Side-chain replacements in a minibinder against a transcriptional regulator

The target is a transcriptional regulator, or possibly one domain of it: MTTTEANQVTPQAAVDSAEPADHAHGVHGYHKQKDEHLKRLRRIEGQIRGLQRMVDEDVYCIDILTQVSASTKALQSFALQLLEEHLRHCVADAAAHGGDLDAKVEEATKAIGRMLRT

The starting binder is: LSDEAIKKIVKILQLVFEIKAARGAGDERTAERKFRRAEELHEELRKLVPPKLARKMRREIEAA

The predicted pose of the binder on its target:
């Protein structure tokens, strides 16, 4: 019931794909990106809790819908940040390992389509 | 994909979300302005990315 990874995280999410080849350097960089993402998600969680309070307090429906729109925009902004990081990692990986950048671009293209059809 | 291309892709997608929101609110003037900005960025992007990706981005702008 809680968020299967298949429904919520379709792009190659960086959080669980850690690469601990160089623990000292990789861990510091990885944790900074992860911490920034979690901070953004906590801010969005606060918006959702705000929506809960508005419903409980019988706030006018139109004002609640305005806050729903704000939360939707915040999630969209977060998704774009994840996509940007993914594209940068695809480029870096292709440069380092001679991988097929076209395949990574196609993967990103499909992820963009899924995000926009929500 | 250069850093410049990635930034343009992300900005175009942000504009697509904003165009959809503006049209949903009946604000066609804002939607038109953002559509023109997205077209400008797409013209620049075509020079920076493989044609397949440029066509995908164009389709998203037009669908907005």
């Amino acid at each position: 019931m809680t968020t299967t990874e298949a429904n919520q995280v379709t792009p190659q999410a960086a959080v669980d794909s850690a690469e601990p080849a160089d623990h000292a350097h990789g861990v510091h960089g990885y944790h900074k990106q992860k911490d920034e993402h979690l901070k953004r998600l906590r801010r969005i969680e606060g918006q959702i809790r705000g929506l809960q309070r508005m419903v409980d307090e019988d706030v006018y429906c139109i004002d609640i819908l305005t806050q729903v729109s704000a939360s939707t925009k915040a999630l969209q902004s977060f998704a774009l940040q994840l996509l940007e990081e993914h594209l940068r990692h695809c480029v870096a990986d292709a440069a380092a390992h001679g991988g097929d950048l076209d395949a990574k671009v196609e993967e990103a293209t499909k992820a963009i389509g899924r995000m926009l059809r929500t | 994909l250069s850093d410049e291309a990635i930034k343009k892709i992300v900005k175009i997608l942000q504009l697509v979300f904003e165009i959809k929101a503006a049209r949903g609110a009946g604000d066609e003037r804002t939607a038109e302005r953002k559509f023109r900005r997205a077209e400008e960025l797409h013209e620049e992007l075509r020079k920076l990315v493989p044609p397949k990706l440029a066509r995908k981005m164009r389709r998203e702008i037009e669908a907005a």

All structures here, and every gain, loss or tie, are computed estimates rather than measurements.

The first mutant is Lys52Asn + Lys56Leu. Binder Lys52 forms a salt bridge with target Glu106, while Lys56, also in helix 3, rests on target Thr109 near the like-charged Arg117. The modelled interface is essentially unchanged, so the starting binder remains the parent, the design to beat. Asn52 has no steady partner, and Leu56 meets target Glu106, Thr109 and Lys110. Lost attraction and relieved repulsion may cancel.

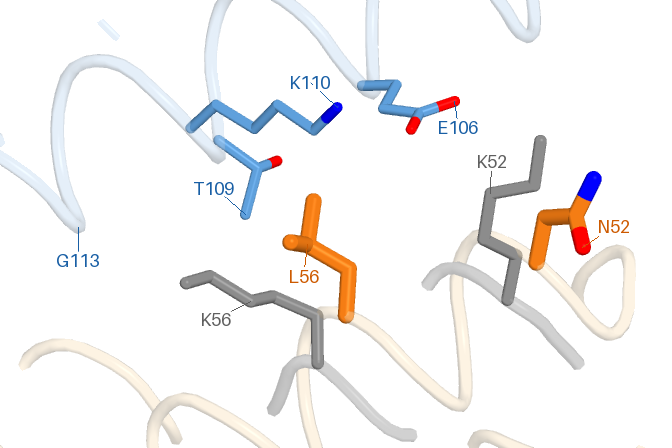
Lys52Asn + Lys56Leu, with old side chains gray, new ones orange and target Glu106, Thr109 and Lys110 blue. Only one of the repeated predictions is pictured each time, with dashes for its possible hydrogen bonds; a bond that most other predictions lack is treated as absent in the text.

Leu13Glu + Gln14Tyr alters helix 1, where both old residues touch target Leu80 and the leucine also reaches Ile112 and Leu116. The modelled interface deteriorates sharply, and no reliable binding arrangement emerges. Burying a charge among hydrophobic side chains is a likely cause, though the tyrosine may contribute.

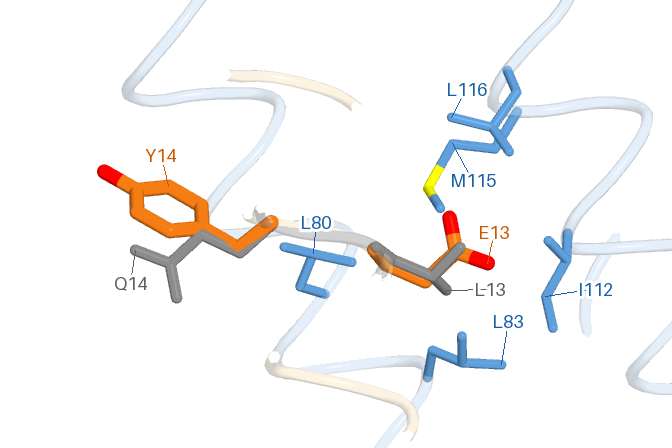
Leu13Glu + Gln14Tyr, overlaid on the parent's pose beside target Leu80, Ile112 and Leu116.

Leu13Val + Glu60Phe changes the same leucine and a helix 3 glutamate lying against target Leu116. The modelled interface improves, and this mutant becomes the parent. Val13 keeps target Leu80 and Ile112, Phe60 covers target Ile112, Gly113 and Leu116, and binder Lys56 gains a salt bridge to target Glu106. A ring probably suits this nonpolar patch better than a carboxylate, but neither replacement is tested alone.

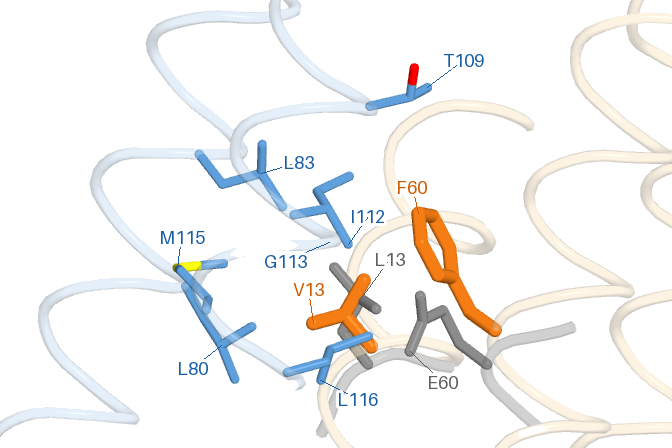
Leu13Val + Glu60Phe with target Leu80, Ile112, Gly113 and Leu116.

Next comes Leu1Ile + Lys56Arg. Binder Leu1, in the opening loop, touches target Val91, and Lys56 engages target Glu106 and Thr109. Here the modelled interface deteriorates. Arginine preserves the lysine's contacts, while Ile1 shifts to target Val105 and binder Ile6 loses target Glu84. Isoleucine branches next to the backbone, which may fit poorly here.

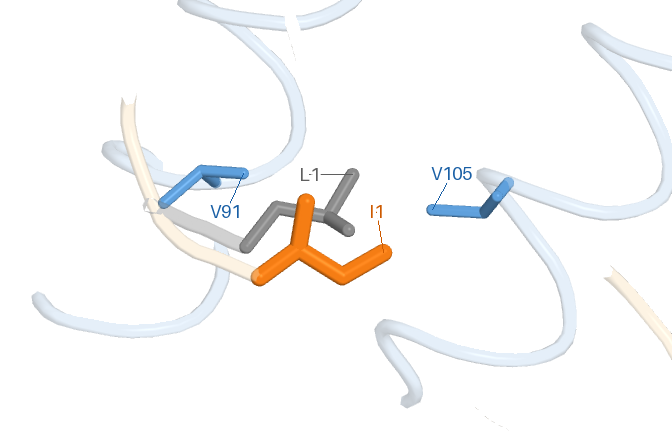
Leu1Ile with target Val91 and Val105.

In Val16Ile + Phe60Ile, both old residues touch target Leu116, and the ring also covers Ile112 and Gly113. The pair makes the modelled interface deteriorate. Ile16 keeps its partner, but Ile60 reaches only target Thr109, suggesting that it is too small to span the patch.

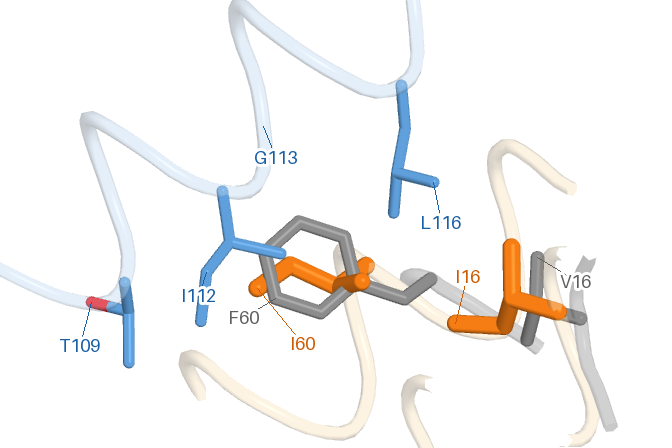
Val16Ile + Phe60Ile with target Thr109, Ile112, Gly113 and Leu116.

Leu1Met + Gln14Glu + Met57Phe replaces a leucine on target Val91, a glutamine on target Leu80 and a helix 3 methionine with no lasting contact. The modelled interface improves, so all three pass into the new parent. Met1 meets target Val105, Glu14 stays on target Leu80, and Phe57 reaches target Ile112, although binder Lys52 loses its salt bridge. Added hydrophobic packing plausibly helps, but the credit cannot be divided.

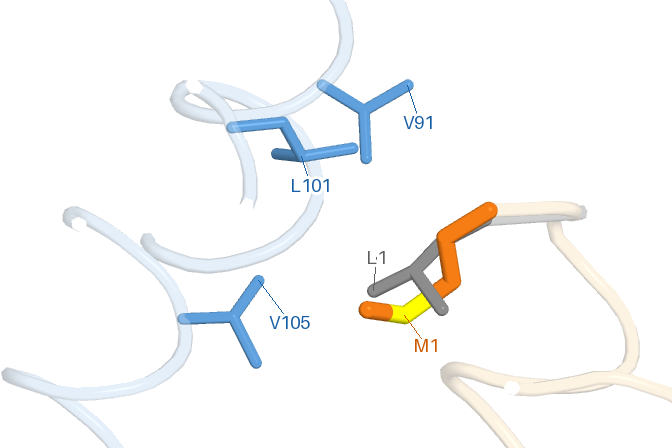
Leu1Met with target Val91, Leu101 and Val105.

Lys7Glu + Lys20Tyr exchanges two helix 1 lysines, the first near target Arg88 and the second hydrogen-bonded to the backbone of target Leu116. A severe deterioration of the modelled interface follows, leaving the binder's placement uncertain. Since Glu7 should relieve charge repulsion, suspicion falls on the removal of Lys20.

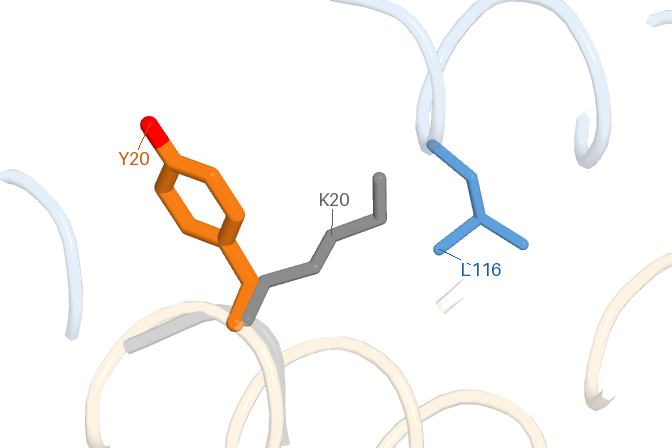
Lys20Tyr, overlaid on the parent's pose beside target Leu116.

Val13Ser + Phe17Asn puts polar groups in helix 1. Binder Val13 touches target Leu80 and Ile112, and Phe17 spans target Gln76, Leu80, Met115 and Leu116. The modelled interface deteriorates. Ser13 touches target Leu80 and Leu116, while Asn17 retains only target Gln76. Small polar residues probably leave this hydrophobic surface poorly covered.

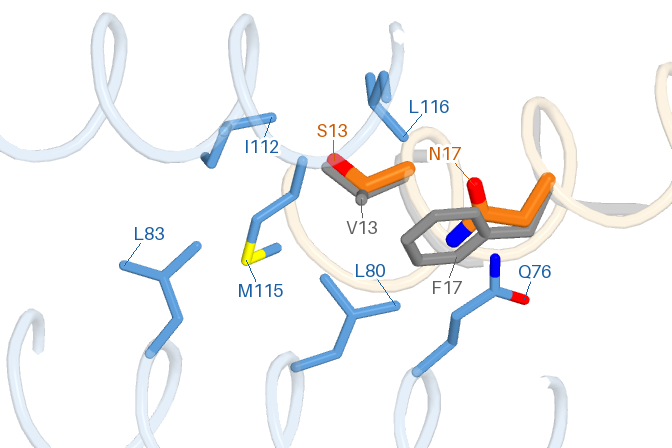
Val13Ser + Phe17Asn with target Gln76, Leu80, Ile112, Met115 and Leu116.

Leu53Gln + Lys56Phe + Phe60Met reworks helix 3. The leucine sits on target Val105, the lysine on Glu106 and Thr109, and the ring on Thr109, Ile112, Gly113 and Leu116. With these replacements the modelled interface deteriorates. Gln53 adds a hydrogen bond to target Asp102 and Phe56 meets target Thr109 and Lys110, but Met60 holds only target Leu116, and binder Phe57 slips off target Ile112. The lost aromatic packing seems to outweigh the gains.

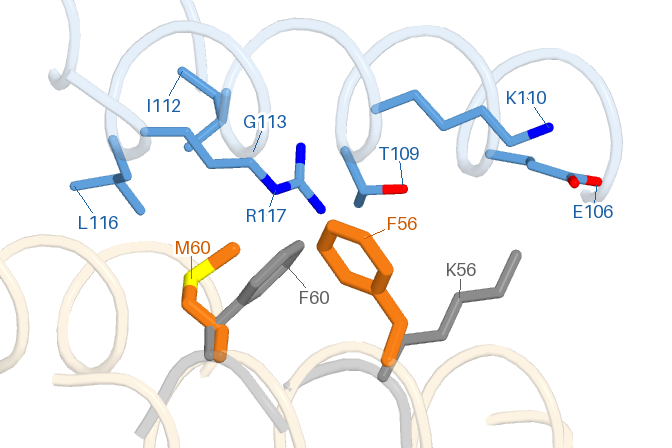
Lys56Phe + Phe60Met with target Glu106, Thr109, Lys110, Ile112 and Leu116.

Ile9Val + Val13Ala + Phe17Glu changes an isoleucine that grazes target Leu87 and Ile112, along with the valine and phenylalanine around target Leu80. The modelled interface deteriorates greatly. Val9 and Ala13 make only glancing contact, and Glu17 keeps target Gln76 and Leu116 but loses Leu80 and Met115. Less bulk and a charge in nonpolar surroundings probably both hurt.

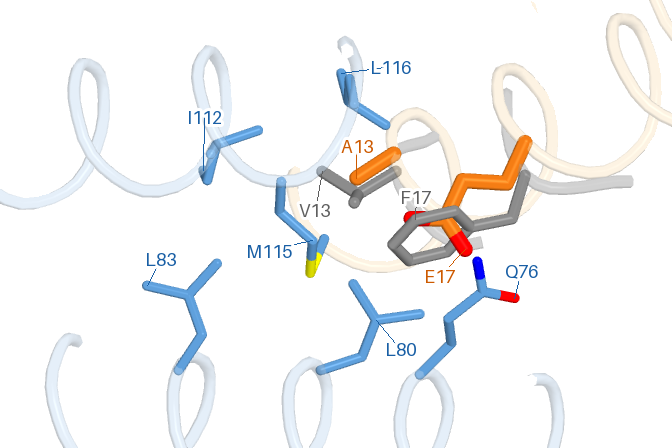
Val13Ala + Phe17Glu with target Gln76, Leu80, Met115 and Leu116.

Val13Ala + Lys56Glu shortens the valine on target Leu80 and Ile112 and reverses the charge paired with target Glu106. The result is a deterioration of the modelled interface. Ala13 touches only target Leu116, Glu56 keeps target Thr109, and binder Lys52 takes over the salt bridge. Alanine may underfill its site, though its effect is entangled with the charge reversal.

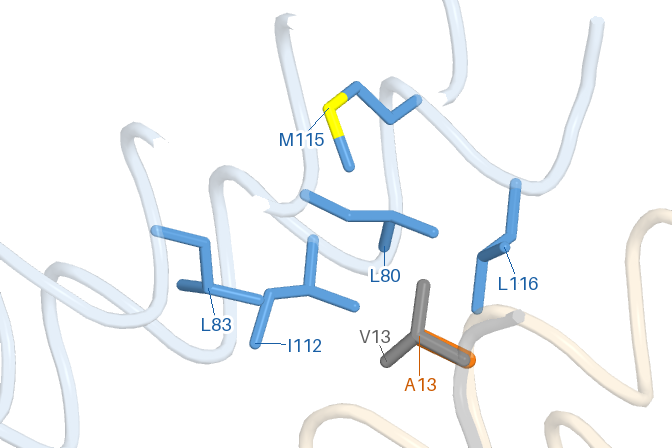
Val13Ala with target Leu80, Ile112 and Leu116.

Met1Val + Lys20Val replaces the methionine on target Val105 and the lysine bonded to the backbone of target Leu116. The modelled interface deteriorates steeply. Val1 moves to target Val91 and Leu101, and Val20 finds no stable partner. Valine's side chain cannot donate a hydrogen bond, which again implicates position 20 without isolating it.

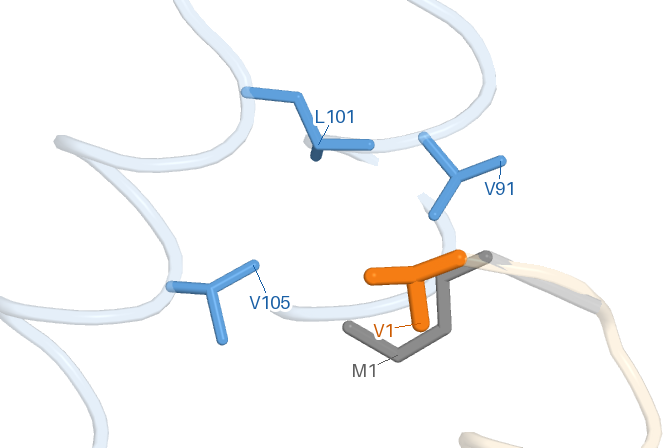
Met1Val with target Val91, Leu101 and Val105.

In Ile6Trp + Phe17Glu, the helix 1 isoleucine lies against target Leu87 and Arg88, and the phenylalanine against Gln76, Leu80, Met115 and Leu116. The modelled interface deteriorates by a wide margin, and the binder cannot be placed with confidence. Tryptophan may crowd its site while glutamate removes hydrophobic cover.

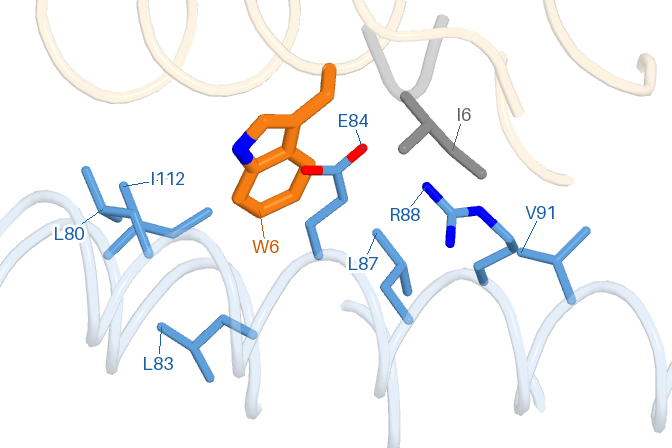
Ile6Trp with target Glu84, Leu87, Arg88 and Val91.

Met1Ile + Ile6Met + Lys56Tyr alters the contacts with target Val105, with Leu87 and Arg88, and with Glu106 and Thr109, respectively. The modelled interface suffers a large deterioration. No dependable structure results, so contacts cannot explain the loss.

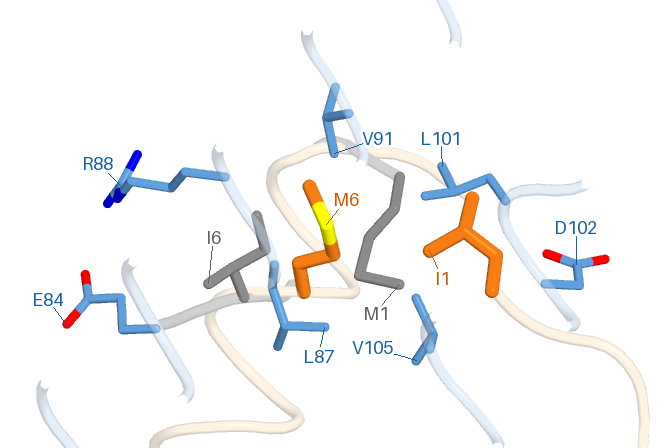
Met1Ile + Ile6Met with target Leu87, Arg88, Val91 and Val105.

Val13Ile + Leu53Ile makes conservative replacements of the valine on target Leu80 and Ile112 and the leucine on target Val105. The modelled interface deteriorates. Both isoleucines keep those partners, but binder Phe57 moves from target Ile112 to Val105. A small change in shape may thus disturb a neighbour's packing.

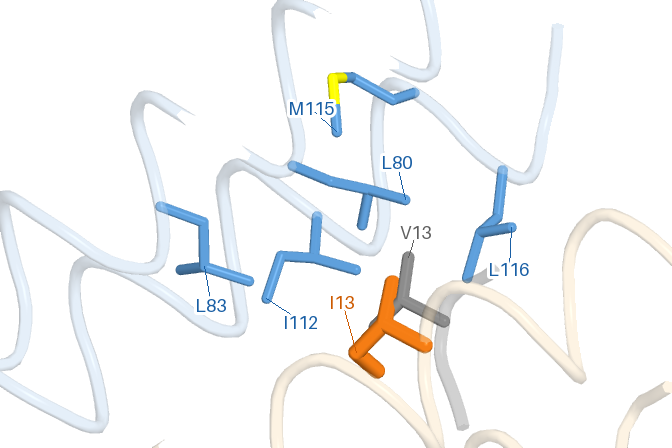
Val13Ile with target Leu80, Leu83 and Ile112.

Val10Ile + Lys56Asp replaces a helix 1 valine touching target Leu80, Leu83 and Glu84, and the lysine on target Glu106 and Thr109. The modelled interface improves, and both replacements are kept. Ile10 touches target Leu83 and Glu84, while Asp56 retains target Thr109 without the salt bridge. The contacts do not explain the gain, though the larger isoleucine may fill its space more snugly.

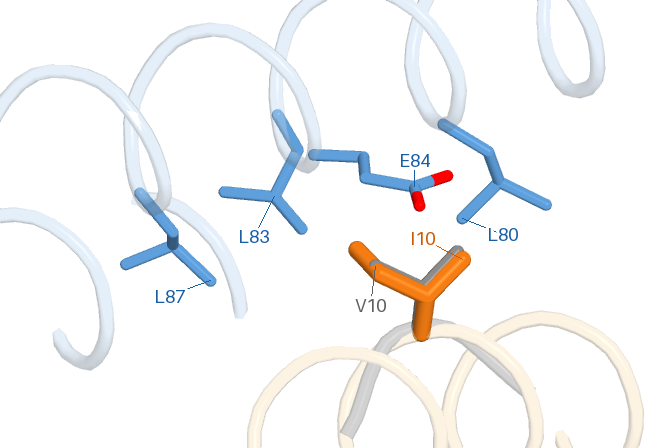
Val10Ile with target Leu80, Leu83, Glu84 and Leu87.

This mutant is the best design overall, with a confidently modelled interface that is greatly improved over the start. It carries Leu1Met + Val10Ile + Leu13Val + Gln14Glu + Lys56Asp + Met57Phe + Glu60Phe, and its sequence is: MSDEAIKKIIKIVELVFEIKAARGAGDERTAERKFRRAEELHEELRKLVPPKLARDFRRFIEAA

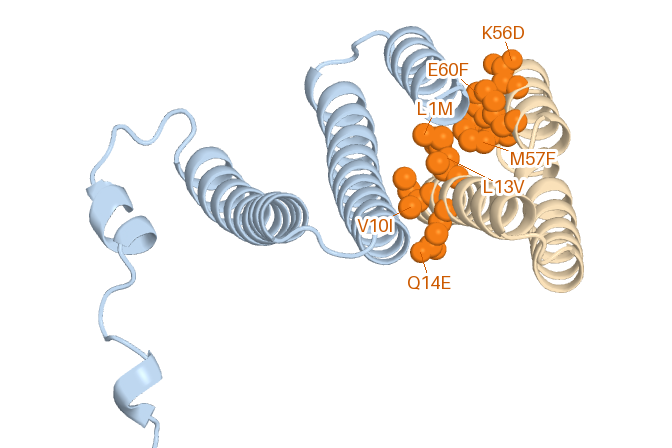
The final complex, with the target pale blue, the binder pale orange and side chains that differ from the start as orange spheres.

The predictions favor a binder whose helices 1 and 3 cover the target's hydrophobic surface, although every mutant combines replacements, so preferences at single positions are inferences. In helix 1 they favor Ile6 against target Leu87 and Arg88, Ile10 against target Leu83, a compact Val13 against target Leu80 and Ile112, and aromatic Phe17 across target Leu80, Met115 and Leu116. In helix 3 they favor Leu53 on target Val105, which the binder's flexible Met1 also reaches, and the rings of Phe57 and Phe60 around target Ile112.

Polar contacts flank this core: binder Lys20 bonds to the backbone of target Leu116, and Asp3, never varied, pairs with target Arg88. A salt bridge to target Glu106 appears dispensable. On the binder, the predictions disfavor polar, charged or very small residues at 13 and 17, loss of the ring at 60, branching next to the backbone at 1, and the tested departures from Ile6, Lys20 and Leu53.